Reading an antibody interface with ribonuclease VapC

The target is the bacterial ribonuclease VapC: MVILDTNVLSELMRPVPEQVVAAWADSQPRRSLYTATIVQAEILAGVATLPKGQRRQLLEQRVRAIFDEVLSDRVLPISEGAAKCYAQIYAVRRDLGRPISMPDGFIAAVAMEHGATIATRDTGGFEGLGLQLINPWRA

The starting antibody Fv is: VH: QVQLVQSGAEVKKPGSSVKVSCKASGYTGTFSIISWVRQAPGQGLEWIGGIVPLPGTANYNAKFQGRVTITVDKSTTTAYMELSSLRSEDTAVYFCARLYFDESGSIKIVWGQGTTVTVSS VL: DIQMTQSPSSLSASVGDRVTITCKASQSVSLYLAWYQQKPGKAPKFLIYAAQILASGVPDRFSGSGSGTDFTLTISSLQPEDFATYFCQQSFSDVRTFGQGTKLEIK

The two are predicted to dock like this:
Amino acid sequence: MVILDTNVLSELMRPVPEQVVAAWADSQPRRSLYTATIVQAEILAGVATLPKGQRRQLLEQRVRAIFDEVLSDRVLPISEGAAKCYAQIYAVRRDLGRPISMPDGFIAAVAMEHGATIATRDTGGFEGLGLQLINPWRA
Amino acid sequence: QVQLVQSGAEVKKPGSSVKVSCKASGYTGTFSIISWVRQAPGQGLEWIGGIVPLPGTANYNAKFQGRVTITVDKSTTTAYMELSSLRSEDTAVYFCARLYFDESGSIKIVWGQGTTVTVSS
Amino acid sequence: DIQMTQSPSSLSASVGDRVTITCKASQSVSLYLAWYQQKPGKAPKFLIYAAQILASGVPDRFSGSGSGTDFTLTISSLQPEDFATYFCQQSFSDVRTFGQGTKLEIK
Repeated sequence: MVILDTNVLSELMRPVPEQVVAAWADSQPRRSLYTATIVQAEILAGVATLPKGQRRQLLEQRVRAIFDEVLSDRVLPISEGAAKCYAQIYAVRRDLGRPISMPDGFIAAVAMEHGATIATRDTGGFEGLGLQLINPWRA
Repeated sequence: QVQLVQSGAEVKKPGSSVKVSCKASGYTGTFSIISWVRQAPGQGLEWIGGIVPLPGTANYNAKFQGRVTITVDKSTTTAYMELSSLRSEDTAVYFCARLYFDESGSIKIVWGQGTTVTVSS
Repeated sequence: DIQMTQSPSSLSASVGDRVTITCKASQSVSLYLAWYQQKPGKAPKFLIYAAQILASGVPDRFSGSGSGTDFTLTISSLQPEDFATYFCQQSFSDVRTFGQGTKLEIK
């Protein structure tokens, strides 16, 4: 199980994604690719703030295709279990002197709850939590 | 093992069209661009265009805009490149190419075997 | 489209020489630059991606550097198998483009 962070999904939504990231995603078993509802919210909010036009329409089509065809039923919610994991993550990162943002904290919490790997460009944002991390740009 | 198998060589007259196929096996990509590249005899590499299977967006080198159409058939895992209004300078070997990760996690590029297109009267 | 200009277009060198090939983009391509090696009658071989990362199986005598518009491929000590044509390619744009190539010949 691999949870795709916002920066990974945003890359895959470009008209032509960076070759290494696209090839990495394509090398993963389709059933292993997940994301979290907070990532979905960030992506949908980013689209909703774009000016009306052809660029926005094309991006809306890509977002729909990814969530409907690639990630169908693999968008994980923030459960009560994730909330408990978040509290632990918050405390650990505070104690390290490296506080985590709430969105990143919930991505980490969902990953911790499910024993999942996080795919992200910013592996440093998730350090110290005992999570498996992969950077598709350096894979 | 990932392979790209292209259709056979073609001899065409000026003004006609050619459609080259590129069938993928051992790997079905969604996000990776399938590129079409040509090389005329004794010349360099020329990127013609490419397509990303999802959502099927094609992009073309401006030199070929209006003469080239690149498509993908997801059910057969086959990409197509059609070049119209052929000229003698379109005589080249046409390749499809794609980036992939092998089973050891090493990044590779796979090329089709090439399709020779000869345009002569 | 983004134009890629390589220098030199051809180069003669001896085994053991240090060789530098440059690639210049008509606009910034950030780090989205690859280098390929091609021998006669063969498909191109992937050498370097992201301007500076060696592809799998590429000897460490090859190195890449640069960002933005100016990029360099360096071979620190030429080997007989390195005589080939070298191409840069940008992948910053949805429309990829190759440089015209640099032919590296034995002196």

The site comprises a VapC loop from Arg14 to Glu18, the helix that follows it, a helix bearing Arg62 to Val70, and nearby residues including Leu12, Arg121 and the C-terminal tail. Antibody residues are marked VH or VL, and unmarked residues belong to VapC. Numbering is sequential along each chain. All structures and binding changes come from computer prediction, with nothing measured in the lab. Each design is compared with the parent sequence, meaning the best one so far.

What does VH Phe31→Ala / VH Val52→Phe do? VH Phe31 lies against Leu12, Ala22, Ala25, Asp26, Ile66 and Val70, while VH Val52 touches Val16 and Pro17.

The design ranks far worse, and the model cannot place it reliably. An emptied hydrophobic patch or crowding at the target loop could be responsible, but there are no dependable contacts to check.

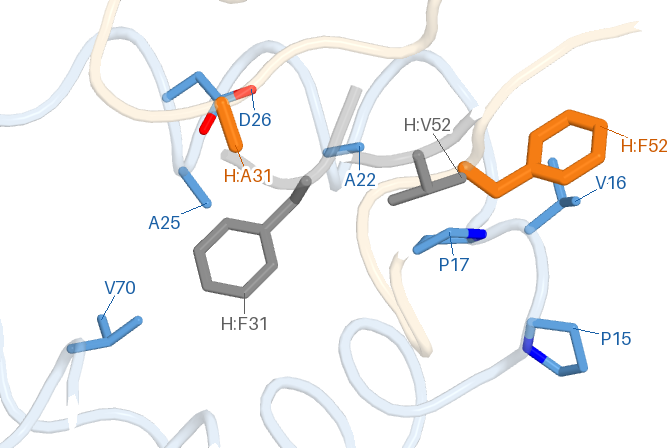
VH Phe31→Ala / VH Val52→Phe is overlaid on the parent pose near Val16, Pro17, Ala22 and Asp26, with old side chains gray, new ones orange and target residues blue. Here and below, any dashes link polar atoms that lie close in one sampled model; the text counts only contacts that most of the models share.

How does VH Ile107→Phe / VL Gln52→Asp fare? The isoleucine touches Val20, and the glutamine has no consistent partner on VapC.

This pair is expected to enhance affinity and becomes the parent sequence. VH Phe107 spreads across Gln19, Val20 and Ala23, and VL Asp52 just reaches Arg138. Broader coverage of the helix and a complementary charge may both help.

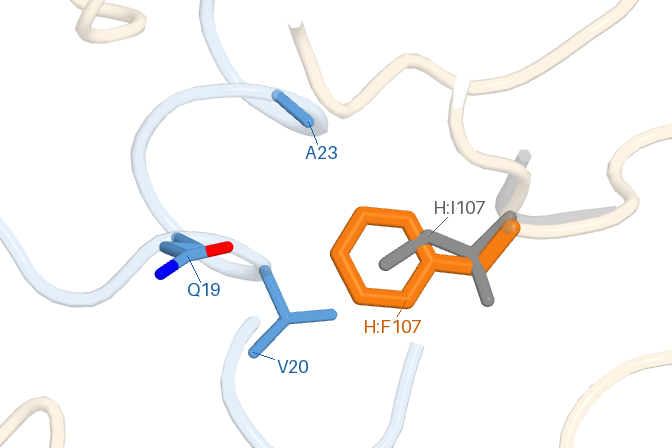
VH Ile107→Phe is shown beside Gln19, Val20 and Ala23.

What follows from VH Phe31→Leu / VL Asp94→Lys? The ring occupies the patch between Leu12, Ala25 and Val70, and the aspartate rests against Val16.

A large reduction in affinity is predicted, with no trustworthy binding arrangement. Leucine is hydrophobic but may fit the patch poorly, and lysine brings positive charge toward the loop carrying Arg14. Neither explanation is tested alone.

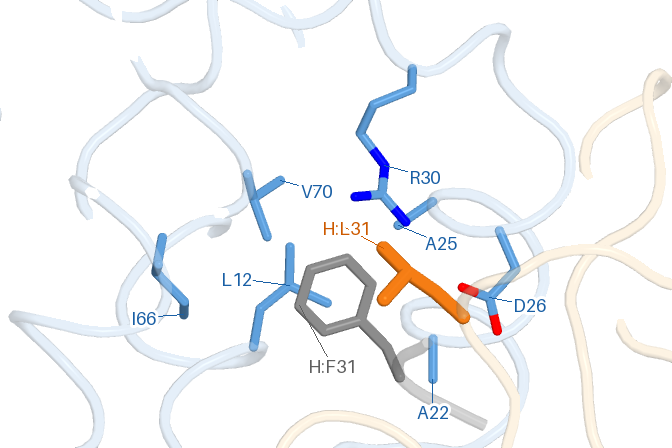
VH Phe31→Leu is overlaid on the parent pose among Leu12, Ala25, Asp26, Ile66 and Val70.

Where does VH Leu54→Lys / VH Phe101→Ile rank? VH Leu54 contacts Ala65, and VH Phe101 covers Val20, Ala23, Trp24 and Ala139.

It ranks far below the parent sequence, and its placement is too uncertain to yield contacts. Both replacements plausibly disturb nonpolar packing, one by adding charge and the other by exchanging a flat ring for a shorter, branched chain.

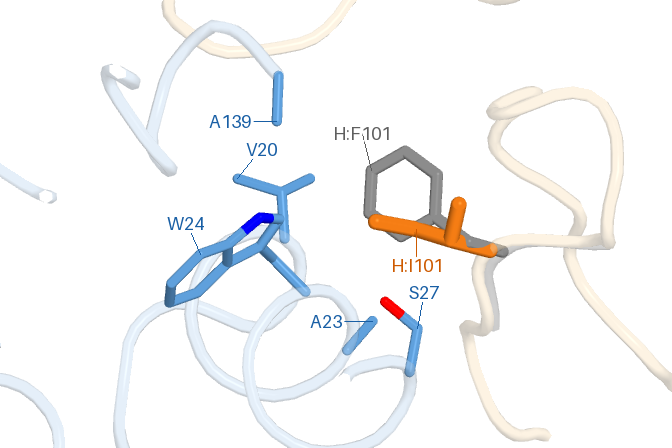
VH Phe101→Ile appears with Val20, Ala23, Trp24, Ser27 and Ala139.

What happens with VH Phe31→Gly / VH Ile33→Thr? Besides filling its patch, VH Phe31 makes a backbone hydrogen bond to Asp26, while VH Ile33 touches Val16.

The design is expected to reduce affinity sharply. VH Gly31 only grazes Asp26, and VH Thr33 brushes Ala22, Ala23 and Asp26. VH Thr30 loses its hydrogen bonds to Asp26 and Arg30, and VH Ser32 its bond to Ala23. This suggests that the first VH binding loop shifts, at a cost that new contacts from VH Pro53 and VH Asn59 do not repay.

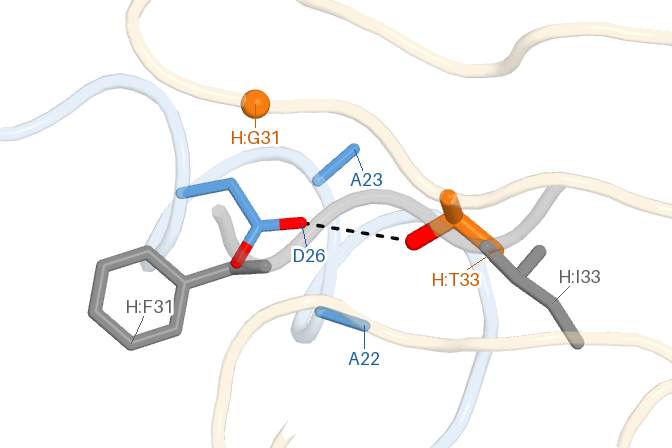
VH Phe31→Gly / VH Ile33→Thr is shown near Ala22, Ala23 and Asp26, with the parent overlaid on the new pose.

How does VH Phe101→Tyr / VL Asp94→Leu compare? The phenylalanine meets Val20, Ala23, Trp24 and Ala139, and the aspartate meets Val16.

It ranks worse. VH Tyr101 trades Val20 for Ser27, while VL Leu94 still touches Val16. The hydroxyl may displace the ring, or removing an acid near Arg14 may be costly, but these small contact changes do not settle the cause.

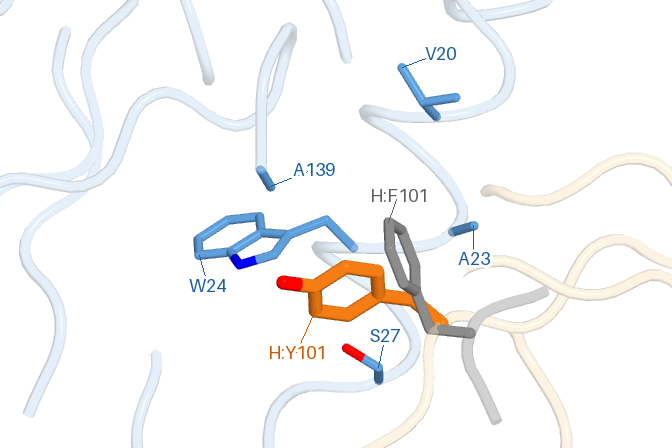
VH Phe101→Tyr is drawn against Val20, Ala23, Trp24, Ser27 and Ala139.

What is the effect of VH Phe31→Glu / VH Asn59→Phe? The original ring reaches Leu12, Ile66 and Val70, and the asparagine lies against Val16.

Predicted affinity falls steeply, and no reliable complex emerges. Glutamate would put negative charge by a nonpolar patch and Asp26, a likely mismatch, although added bulk at VH 59 could also interfere.

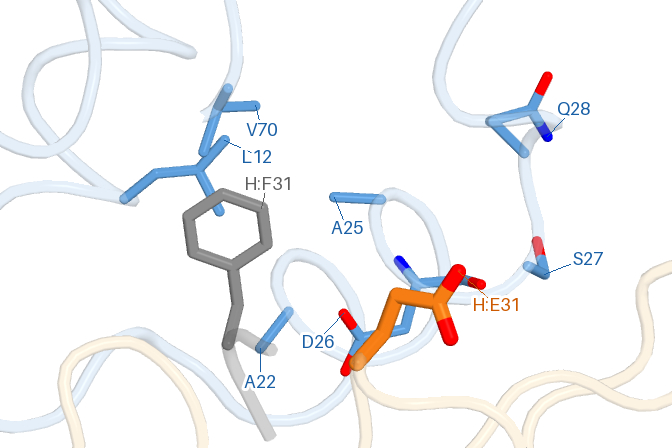
VH Phe31→Glu is overlaid on the parent pose near Leu12, Ala22, Ala25, Asp26 and Val70.

What comes of VH Pro55→Tyr / VL Arg96→Tyr? In the parent sequence, the proline touches Arg62 and the arginine touches Val16.

The design ranks far better, and both replacements are carried forward. VH Tyr55 hydrogen-bonds to the Leu12 backbone and lies along Arg62 and Ala65, while VL Tyr96 contacts Val16 and Gln19. VH Leu54 also gains Val70, and VL Tyr32 gains Trp137. Tyrosine offers a broad ring with a polar tip, which seems suited to bridging target segments at VH 55, though the gain belongs to the pair.

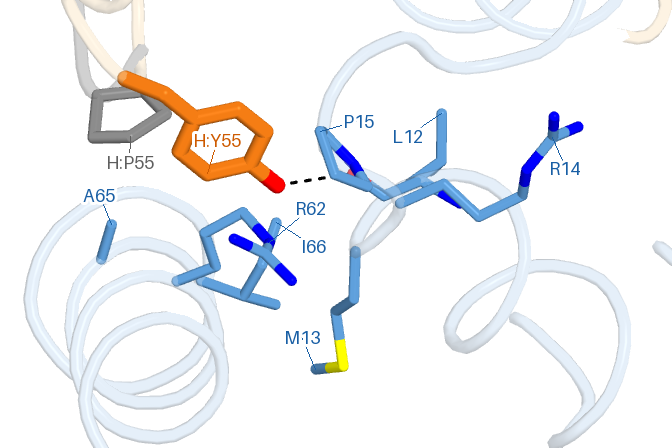
VH Pro55→Tyr is shown with Leu12, Pro15, Arg62, Ala65 and Ile66.

How does the interface respond to VH Ile33→Phe / VL Tyr32→Ile? VH Ile33 touches Val16, while VL Tyr32 rests on Glu18 and Trp137 and hydrogen-bonds to Arg121 and Trp137.

These replacements are expected to reduce affinity greatly. VL Ile32 keeps the packing partners but has no hydroxyl for the hydrogen bonds. VH Phe33 touches Val16 and Gln19, yet VH Tyr27 and VH Phe31 lose their packing against Asp26. Lost polar bonds and crowding by the new ring are both plausible causes.

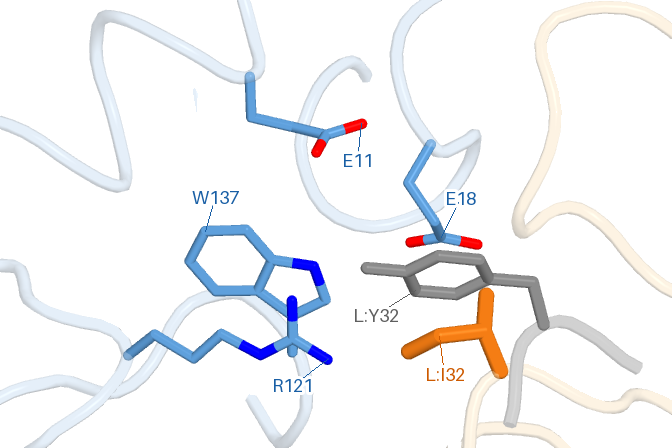
VL Tyr32→Ile appears beside Glu11, Glu18, Arg121 and Trp137.

What does VH Ile33→Pro / VH Leu99→Gly do? The isoleucine contacts Val16, and the leucine spans Gln19, Val20 and Ala23.

The design ranks better and becomes the parent sequence. VH Pro33 meets Val16 and Pro17, while VH Gly99 only skims Gln19 and Ala23. VH Trp47, VH Tyr55 and VH Asn59 gain packing against Val16, Leu12 and Pro15 respectively, although VH Ser32 loses hydrogen bonds. Smaller residues may let the target loop settle closer to the antibody.

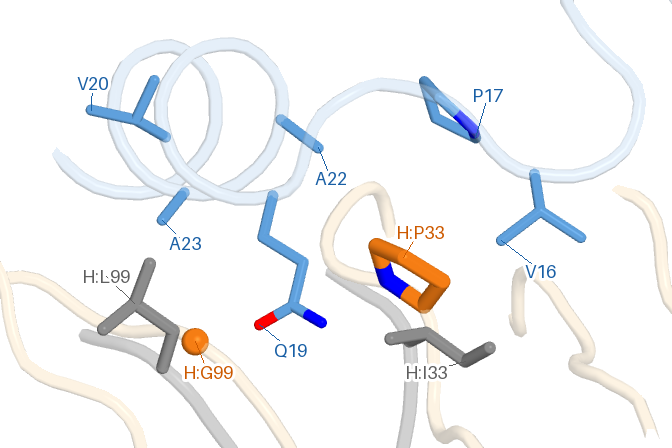
VH Ile33→Pro / VH Leu99→Gly is drawn with Val16, Pro17, Gln19, Val20 and Ala23.

Where does VH Phe31→Val / VH Ile109→His rank? VH Phe31 still fills its patch from Leu12 to Val70, and VH Ile109 touches Gln19.

It ranks about level, so the parent sequence stays. VH Val31 retains Ala22 and Asp26, including the backbone hydrogen bond, and VH His109 adds a hydrogen bond to Gln19. That bond may offset the lost packing, or this parent may depend less on the ring than earlier ones.

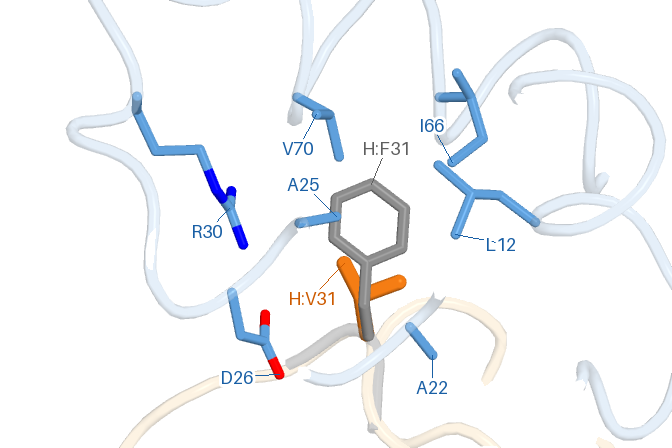
VH Phe31→Val is shown among Leu12, Ala22, Ala25, Asp26, Ile66 and Val70.

What follows from VH Phe31→Asp / VL Tyr49→Thr? The phenylalanine sits in the same patch beside Asp26, while the tyrosine touches Val20 and hydrogen-bonds to the Ala139 backbone.

Reduced affinity is expected. VH Asp31 keeps the backbone bond and forms a salt bridge with Arg30, but it gives up the hydrophobic contacts and lies close to the negative Asp26. VL Thr49 makes only glancing contact with Glu18. Repulsion and the losses at both positions probably outweigh the salt bridge.

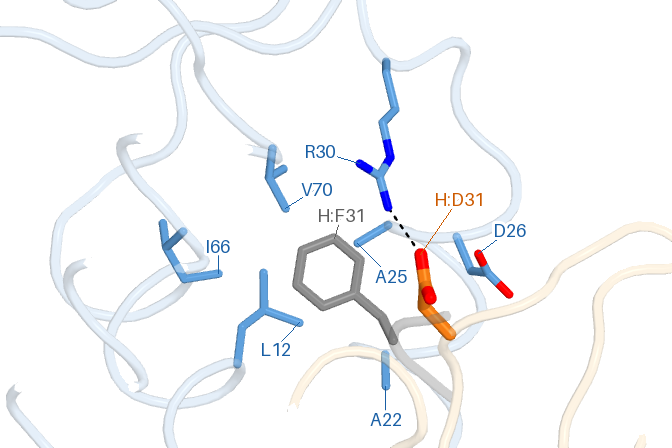
VH Phe31→Asp appears with Leu12, Ala22, Asp26, Arg30 and Val70.

How does VH Ile109→Val / VL Leu31→Asp fare? The isoleucine rests against Gln19, and the leucine has no lasting target contact.

Predicted affinity is essentially unchanged, and the pair is not kept. VH Val109 scarcely reaches Gln19, while VL Asp31 forms a salt bridge with Arg121. The effects may cancel, or each may be small, as salt bridges exposed to water often are.

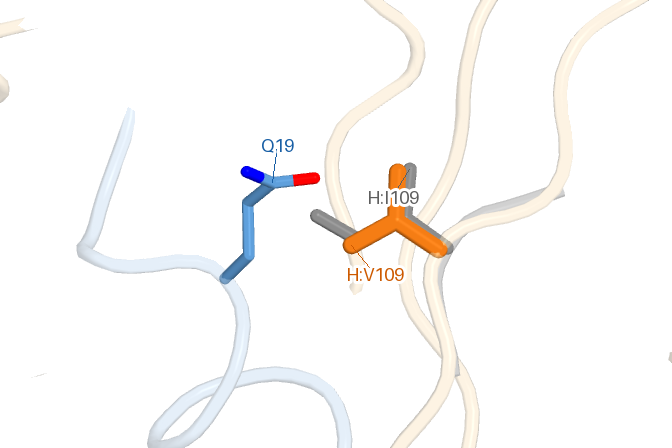
VH Ile109→Val is shown next to Gln19.

What happens with VH Phe101→Lys / VL Tyr96→Arg? VH Phe101 covers Val20, Ala23, Trp24, Ser27 and Ala139. VL Tyr96 touches Val16 and hydrogen-bonds to the backbone of Val16 and Pro17.

The design ranks about the same, leaving the parent sequence in place. VH Lys101 retains Ala23, Trp24 and Ser27, probably through its long hydrocarbon stem. VL Arg96 preserves the tyrosine's contacts despite approaching the positive Arg14. This tolerance hints that VH Tyr55 supplies much of the gain it shared with VL Tyr96, though no design isolates it.

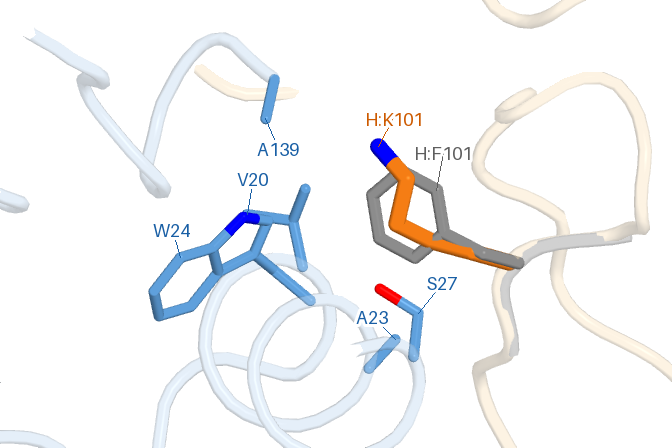
VH Phe101→Lys is drawn beside Val20, Ala23, Trp24, Ser27 and Ala139.

The best design overall carries VH Ile33→Pro / VH Pro55→Tyr / VH Leu99→Gly / VH Ile107→Phe / VL Gln52→Asp / VL Arg96→Tyr. It ranks far better than the start and has a confidently predicted interface.

Its sequence is: VH: QVQLVQSGAEVKKPGSSVKVSCKASGYTGTFSPISWVRQAPGQGLEWIGGIVPLYGTANYNAKFQGRVTITVDKSTTTAYMELSSLRSEDTAVYFCARGYFDESGSFKIVWGQGTTVTVSS VL: DIQMTQSPSSLSASVGDRVTITCKASQSVSLYLAWYQQKPGKAPKFLIYAADILASGVPDRFSGSGSGTDFTLTISSLQPEDFATYFCQQSFSDVYTFGQGTKLEIK

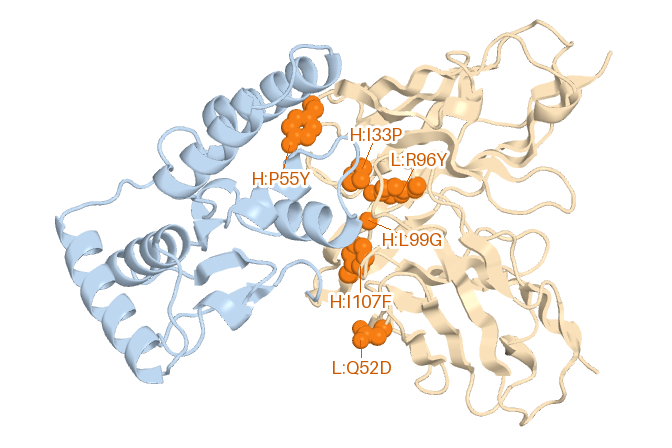
The whole complex shows VapC in pale blue and the antibody in pale orange, with side chains that differ from the start as orange spheres.

What, then, does VapC want from a binder? Because replacements come in pairs, preferences at single positions are inferences. Along the helices, the predictions favor broad side chains: VH Phe31 in the hydrophobic patch, VH Phe107 over Gln19 to Ala23, VH Phe101 by Trp24, and VH Tyr55 linking Leu12 with Arg62 and Ala65. Valine at VH 31 and lysine at VH 101 are tolerated in the pairings tried.

Around Val16 to Gln19, the predictions favor the compact combination of VH Pro33 and VH Gly99, with tyrosine or arginine at VL 96 bonding to the target backbone. They also favor keeping the hydrogen-bonding rings of VL Tyr32 and VL Tyr49, the acids at VL 52 and VL 94 facing Arg138 and Arg14, and the backbone bonds from VH 30 to VH 32 that hold Asp26.

The lower-ranked designs suggest avoiding acids, glycine, alanine or leucine at VH 31, threonine or phenylalanine at VH 33, isoleucine or tyrosine at VH 101, and shorter substitutes for the VL tyrosines that reach the target's tail.